Substitutions in a nanobody against a SelT/SelW/SelH family protein

The target is a SelT/SelW/SelH family protein from an unclassified Psychrilyobacter, possibly a single domain of it: MKPVLSIEFCISCGYEKRALTLMETFVRLYKNDVSSFNLIPSSGGAFEIKFEDLLIFSKRSEDRFPITEELLRTLDEKIRDKK

The starting nanobody, numbered sequentially along the chain, is: QVQLQESGGGLVAAGGSLRLSCAASGNTENILRMGWYRQAPGKERELVASISLFGYAYYADSVKGRFTISRDNAKNTVYLAMASLKPEDTAVYYCAAYVLERIGGASDIYGAKEYWGQGTQVTVSS

Predicted structure:
């Protein structure tokens, strides 16, 4: 079964442009590898990225936005391992 | 900017083999994925195969087991080895690259931009 990829983002913080841009990248790169892409409105400065049940990036933990290249390397590895 | 040059197309008998090449030039450091699409007359363009920066490959069901995608990072080149070719594989084959590029005014926002080659004809005769 193909995995789910999600972005949880703080709505009141103005993170929607970052979330939408990252999701567009995910869709363009992983549309044949992922069963669904979820954008999850949230609060508290959230910018949290999950692959299935695995939290692969957490702004709450890192106190920064993800570095896109590093995130994509992690996703490629997780998708490869799931297969 | 990235430029893509396909080669290796041609006429081949059914059951035969061909190897397509696509060389990328320009700002190639941020290429995230390269792939092959095809478009037969009267049909929509369809993804055939793609390969990620780390070597993860995807194949359309119609070509699994017959086609193999690979890449040579030193040459910024992707290859499509096509075996057991069928007349149904007749199409123009296009190389595509997905390149990570800066978007908007903020220096830390990046997105994927698509680049396409000119296409190379593959014709499989019965």
């Amino acid at each position: 079964m193909k995995p789910v990829l999600s972005i949880e983002f703080c709505i009141s913080c103005g993170y929607e442009k970052r979330a939408l841009t990252l999701m567009e990248t995910f869709v363009r790169l992983y549309k044949n590898d992922v069963s669904s892409f979820n954008l999850i409105p949230s609060s508290g400065g959230a910018f949290e990225i999950k692959f299935e049940d695995l939290l692969i990036f957490s702004k709450r933990s890192e106190d920064r936005f993800p570095i896109t290249e590093e995130l994509l390397r992690t996703l490629d590895e997780k998708i490869r391992d799931k297969k | 900017q990235v430029q893509l040059q396909e080669s290796g197309g041609g006429l081949v008998a059914a059951g035969g083999s061909l190897r397509l090449s696509c060389a990328a030039s320009g700002n190639t450091e941020n290429i995230l994925r390269m792939g092959w699409y095809r478009q037969a007359p009267g049909k929509e363009r369809e993804l055939v195969a793609s390969i990620s920066l780390f070597g993860y490959a995807y194949y359309a069901d119609s070509v699994k087991g017959r086609f193999t995608i690979s890449r040579d990072n030193a040459k910024n080149t992707v290859y499509l080895a096509m075996a057991s070719l069928k007349p149904e594989d007749t199409a123009v084959y296009y190389c595509a690259a997905y390149v990570l590029e800066r978007i908007g005014g903020a220096s830390d926002i990046y997105g994927a931009k698509e680049y396409w080659g000119q296409g190379t004809q593959v014709t499989v005769s019965s």

All structures and binding effects described here are predicted by computation, and none has been measured.

Round 1 makes A106Y + I109L in CDR3. The model cannot place the starting nanobody reliably, so neither old residue has contacts to describe. The pair is favored by the calculation and becomes the best design so far. Y106 now lies against the target's K17, and L109 against its R18 and T21. Both may be covering the greasy stems of those basic side chains, though neither can be credited alone.

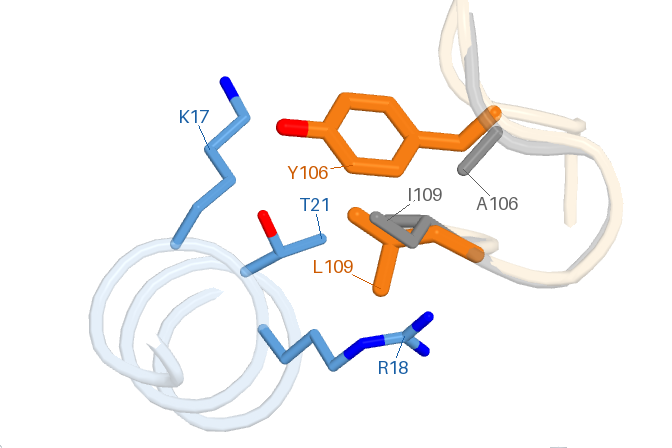
A106Y + I109L near target K17, R18 and T21, with old side chains in gray, new ones in orange and target residues in blue. Dashes in these pictures mark polar contacts in a single prediction; the text counts only contacts that most of the models share.

Round 2 tries Y98F + L109S, also in CDR3. Y98 rests on target R28 and L29, and L109 on R18 and T21. The result is much less likely to bind, by the model, and no dependable complex emerges. Serine gives up the leucine's hydrophobic surface and phenylalanine drops a hydroxyl, so either could be responsible.

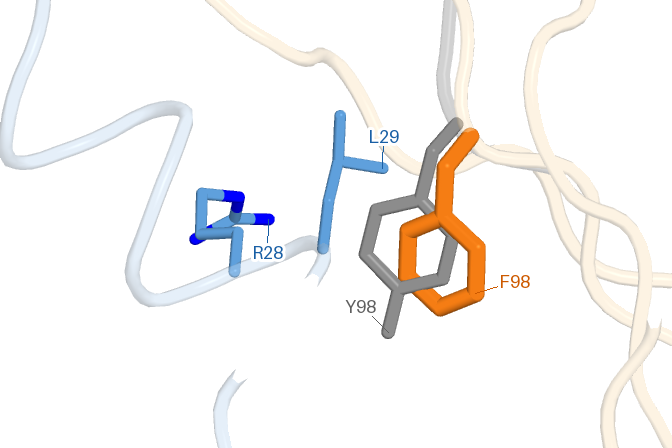
Y98F beside target R28 and L29.

Round 3 is L100Y + I103T. In CDR3, L100 contacts the target's T68 and E69, while I103 contacts its T21. These substitutions are expected to hurt badly, and the binding orientation becomes uncertain. Tyrosine might be too bulky or threonine too short, but the round cannot separate them.

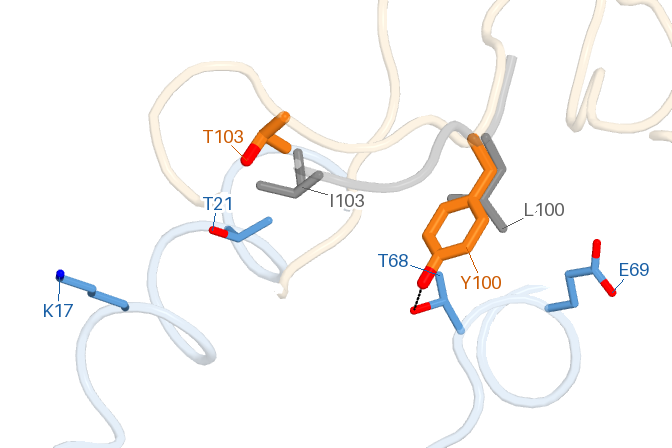
L100Y + I103T with target K17, T21, T68 and E69.

Round 4 takes I103Q alone, replacing the isoleucine next to target T21. The calculation has no real preference, so I103 stays. Glutamine keeps the contact, which suggests that this position need not be hydrophobic. Elsewhere, the binder's A112 gains a backbone hydrogen bond to target R28, while F54 loses one to target R80 and E114 loses its salt bridge with R28.

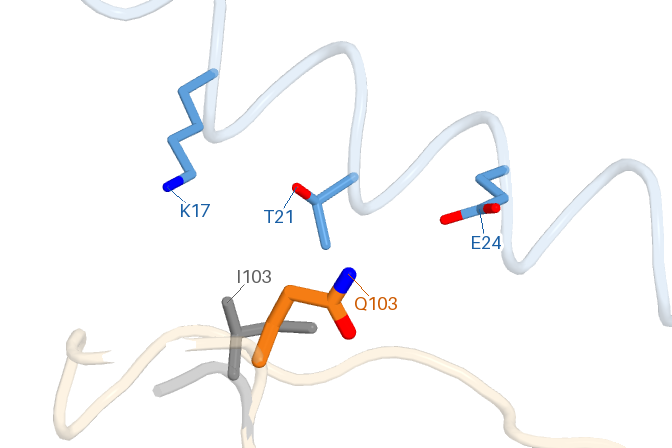
I103Q near target K17, T21 and E24.

Round 5 tests A112H in CDR3, where the alanine sits against target T25 and hydrogen bonds to it through the backbone. Histidine is far inferior by the score, and the model no longer settles on a pose. With the backbone this close to a target helix, there may be no room for a ring.

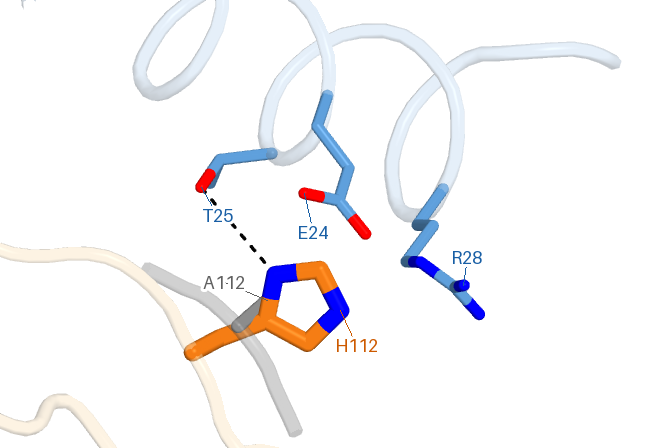
A112H with target E24, T25 and R28.

Round 6 moves to CDR2 with A57I, at an alanine that has no lasting contact with the target. It is strongly favored by the calculation and is carried forward. I57 makes no steady contact either, but nearby F54 picks up target E69 and L72. A112 gains a backbone hydrogen bond to target R28, and E114 loses its salt bridge there. The position's own contacts don't explain the gain; perhaps the branched side chain steadies CDR2.

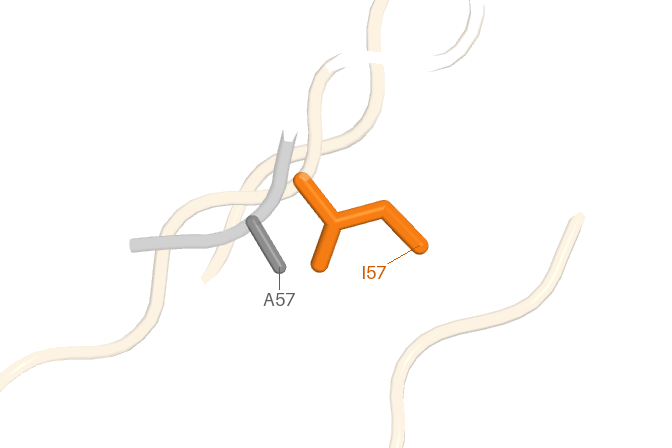
A57I, with no target residue close enough to be drawn.

Round 7 makes D108H, at a CDR3 aspartate that forms a salt bridge with target R18. This design is far less likely to bind, by the model, and has no trustworthy placement. Histidine cannot supply the negative charge, which is the probable cause.

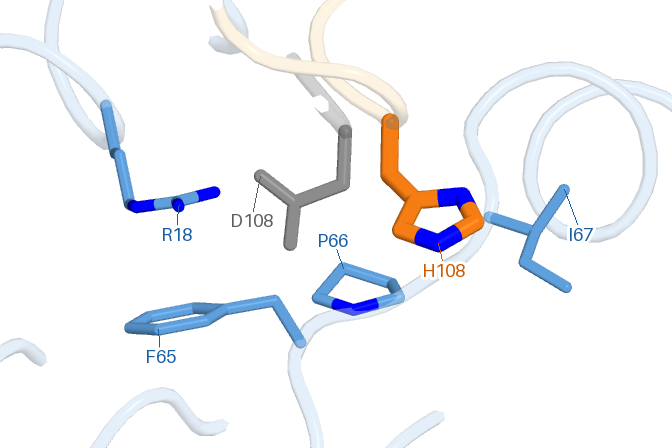
D108H near target R18, F65, P66 and I67.

Round 8 is R33K in CDR1. The arginine leans on target L29, hydrogen bonds to its backbone and forms a salt bridge with target D76. Lysine is inferior by the score and is not kept. It preserves the L29 interactions but loses the bridge, perhaps because only the broader guanidinium group spans both sites. Among other shifts, the binder's F54 leaves target E69, and Y56 trades target D76 for K83.

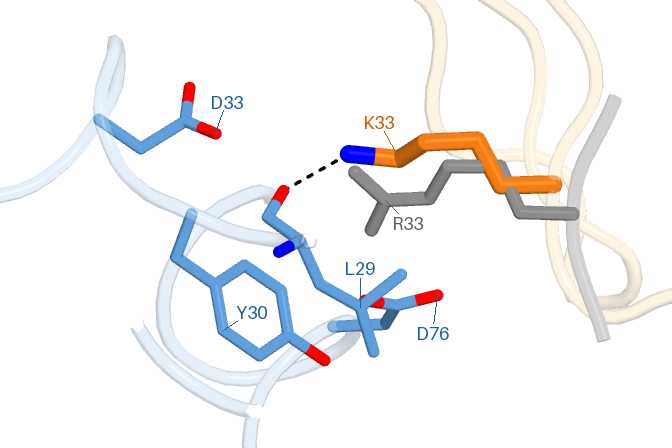
R33K with target L29, Y30, D33 and D76.

Round 9 combines Y98D + A112V. Y98 covers target R28 and L29, while A112 touches T25 and makes backbone hydrogen bonds to T25 and R28. The combination is expected to hurt. D98 reaches only L29, and V112 contacts T25 and R28 without those hydrogen bonds. The binder's R33 loses its bridge to target D76, although it gains a bond to the R28 backbone and E114 pairs with R28 again. A charge against leucine looks unsuitable, but this round alone cannot assign the cost.

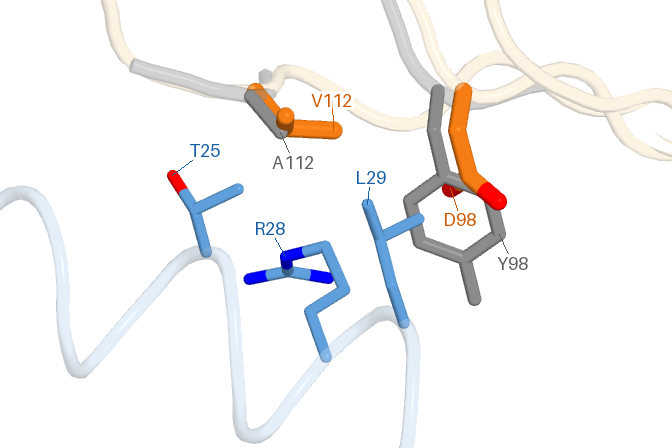
Y98D + A112V beside target T25, R28 and L29.

Round 10 tries Y56A in CDR2. The tyrosine hydrogen bonds to target D33 and spreads over D33, D76, I79 and R80. Alanine is heavily disfavored by the calculation. It retains only D76, and the binder's F54 also comes away from target E69 and L72. A methyl group is probably too small to cover this patch.

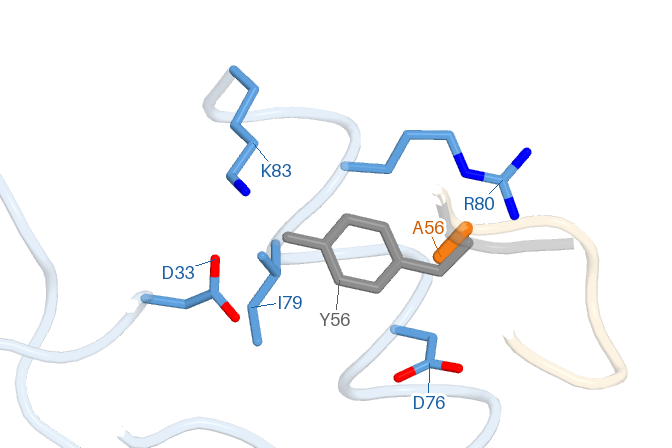
Y56A among target D33, D76, I79, R80 and K83.

Round 11 tests Y58H, at the CDR2 tyrosine lying against target N32. The variant is less likely to bind, by the model. Histidine only grazes N32 and D33, so the smaller ring seems to lack the reach for this target loop.

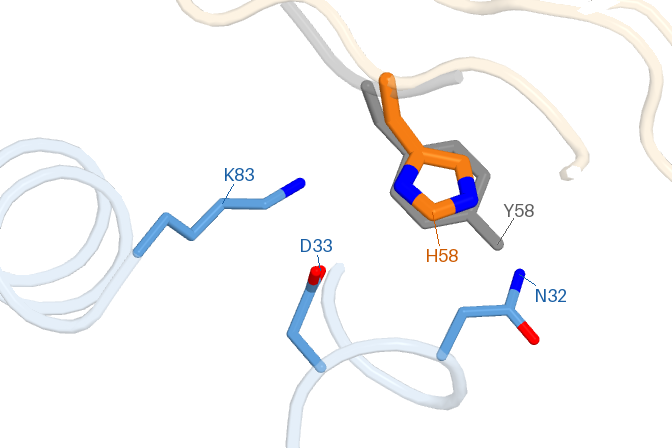
Y58H near target N32, D33 and K83.

Round 12 makes E114D in CDR3, where the glutamate just brushes target R28. It is expected to hurt a great deal. D114 does form a salt bridge with R28, but the binder's A112 loses its backbone hydrogen bond to that arginine, and F54 loses target E69. The shorter acid may draw R28 out of a more useful arrangement.

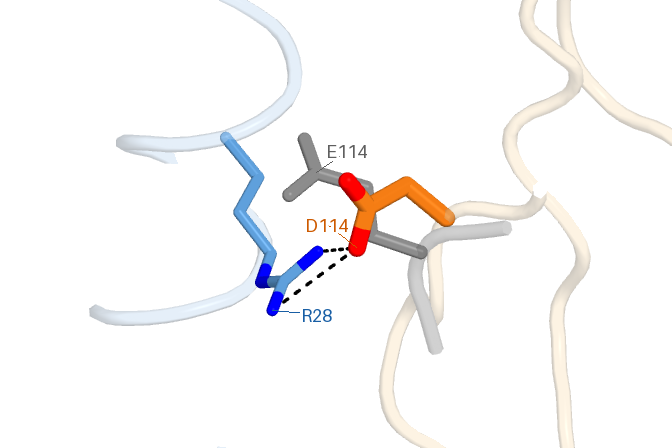
E114D beside target R28.

Round 13 takes A112V alone, at the alanine that touches target T25 and has backbone hydrogen bonds to T25 and R28. Valine is superior by the score and joins the best design so far. It keeps those bonds and extends to target L29, apparently filling space that alanine leaves open without the bulk of histidine. The binder's Y56 gains target K83 and E114 settles against R28, while its L32 and L100 lose target L72 and E69, respectively. This points to Y98D as the trouble in round 9.

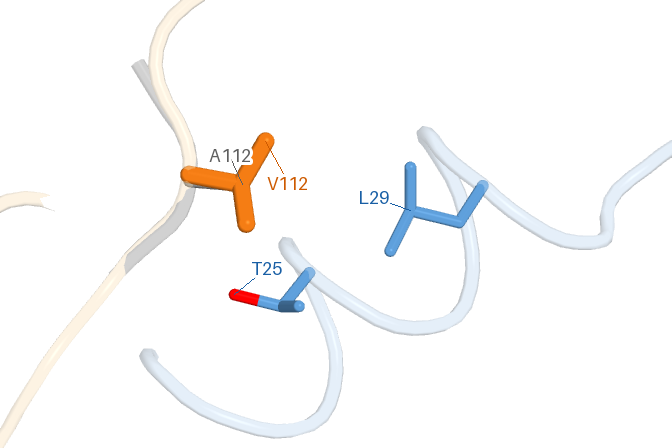
A112V with target T25 and L29.

Round 14 pairs Y56L + D108H. Y56 now hydrogen bonds to target D33 and K83 and also covers D76, I79 and R80, while D108 bridges to R18. The pair is disfavored by the calculation. Leucine holds D76, I79 and R80 but gives up D33 and K83. H108 only skims R18, and the binder's Y106 slips off it too. Both positions lose polar interactions, so either might account for the drop.

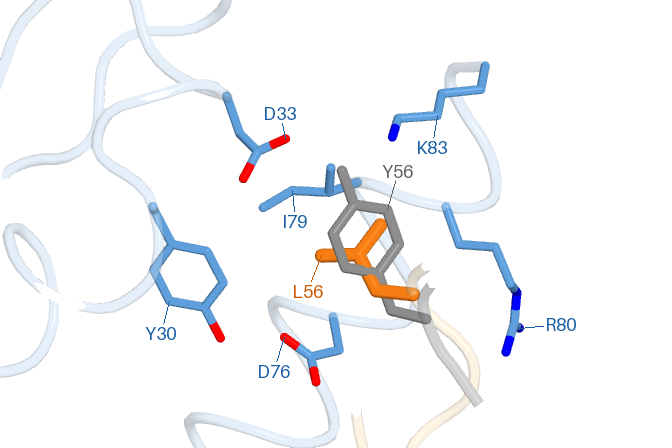
Y56L among target Y30, D33, D76, I79, R80 and K83.

Round 15 tests Y56L by itself, replacing the same tyrosine with its bonds to target D33 and K83. It is about level by the score, and Y56 is retained. Leucine again covers D76, I79 and R80, while the binder's L100 and Y110 gain target E69 and T68, respectively. Set beside the alanine result, this suggests that hydrophobic bulk matters more here than the hydroxyl, and it implicates D108H in round 14.

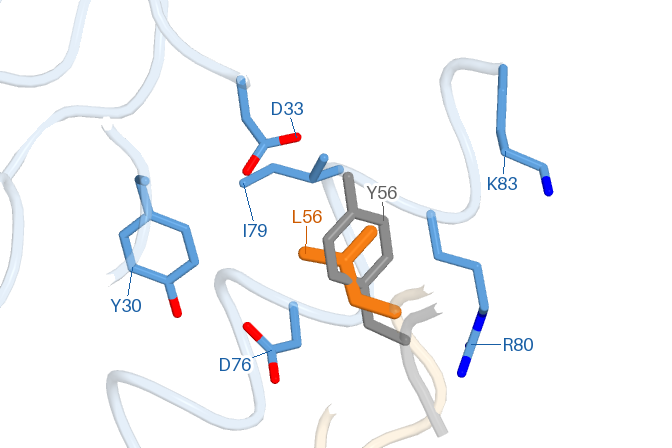
Y56L on its own, with target Y30, D33, D76, I79, R80 and K83.

Round 16 is Y110L, at a CDR3 tyrosine in only glancing contact with target T21, T25 and T68. Leucine leaves the design much less likely to bind, by the model. It still brushes T21 and T68, and the binder's Y106 loses target R18. Such small contact changes hardly explain the penalty, so the ring may be supporting the shape of CDR3.

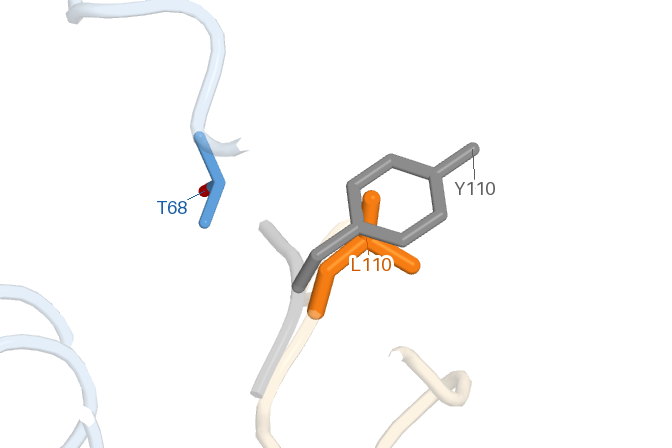
Y110L beside target T68.

Round 17 tries F54Y + Y110L. F54, in CDR2, lies across target E69, L72, R73 and D76, and Y110 lightly meets T21, T25 and T68. The design is far inferior by the score. Y54 keeps its partners except E69, L110 rests on T68, and the binder's Y106 again leaves target R18. Y110L alone already carries a large penalty, so all we learn about F54Y is that it offers no rescue.

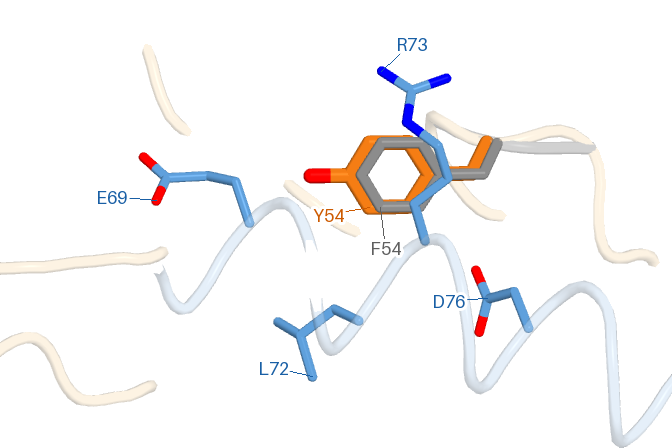
F54Y with target E69, L72, R73 and D76.

Round 18 returns to D108H, now alongside V112, at the aspartate paired with target R18. It is expected to hurt, though less severely than in round 7. The complex holds together this time, but histidine has only a faint contact with R18, and the binder's Y106 loses that arginine as well. The salt bridge may therefore also position R18 for the tyrosine.

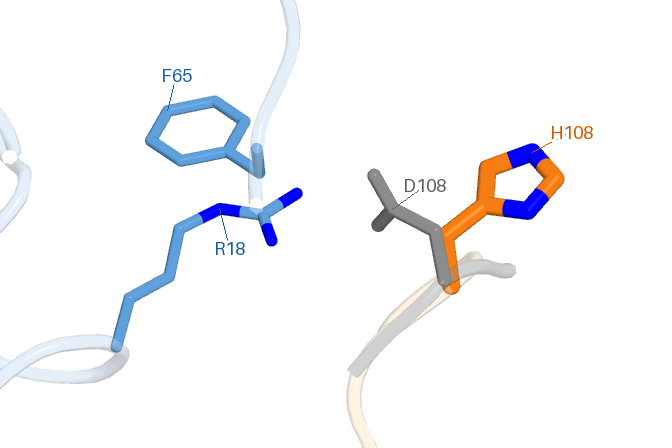
D108H near target R18 and F65.

Round 19 makes R33K + S52T. R33 links target L29 and D76, and S52 in CDR2 hydrogen bonds to D76. The calculation strongly disfavors the pair. K33 keeps L29 but again drops the salt bridge, while T52 keeps its hydrogen bond and presses against D76. The binder's F54 loses D76, and contacts around target R28 reshuffle, with V112 losing its backbone bond there and its L29 contact. The added methyl may crowd D76, but S52T is never tested alone.

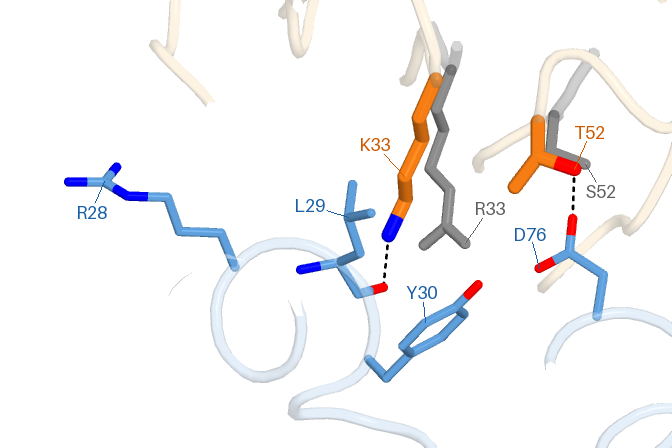
R33K + S52T with target R28, L29, Y30 and D76.

The overall best is the round 13 design, carrying A57I + A106Y + I109L + A112V. It is far more likely to bind than the start, by the model, and its predicted interface is confident. Its sequence is: QVQLQESGGGLVAAGGSLRLSCAASGNTENILRMGWYRQAPGKERELVASISLFGYIYYADSVKGRFTISRDNAKNTVYLAMASLKPEDTAVYYCAAYVLERIGGYSDLYGVKEYWGQGTQVTVSS

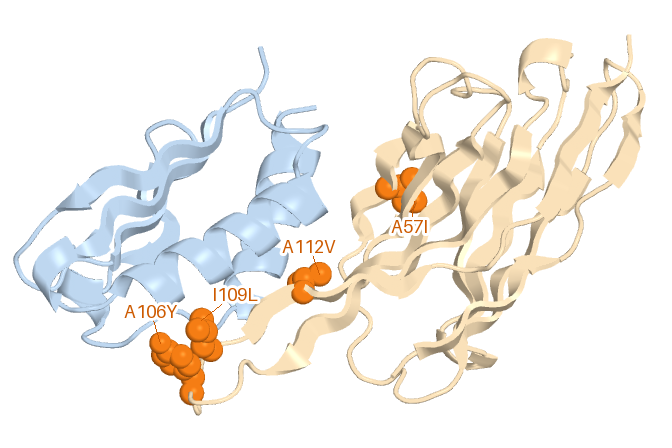
The final complex, with the target in pale blue, the binder in pale orange and side chains that differ from the start as orange spheres.

On the target helix running from K17 to L29, the predictions favor an acid at binder position 108 to pair with R18, and a compact hydrophobe at 112, where valine fits against T25 and L29. Y106 and L109 cover K17, R18 and T21, although their gain is only seen jointly. Y98 beside target L29 and glutamate at 114 beside R28 are worth keeping, while 103 accepts isoleucine or glutamine.

Around target D76, the predictions favor arginine at binder position 33 for the salt bridge and a large hydrophobic side chain at 56, either tyrosine or leucine. S52 and F54 complete that patch, with no isolated test of either, and tyrosine is preferred at 58 against target N32. I57 and Y110 matter despite little or no direct contact, possibly by shaping their loops.

The substitutions to avoid, by these predictions, are histidine at 58, 108 or 112, lysine at 33, alanine at 56, leucine at 110, and aspartate at 114 and probably 98. As E114D suggests, an extra salt bridge is no guarantee of better predicted binding when neighboring contacts are lost with it.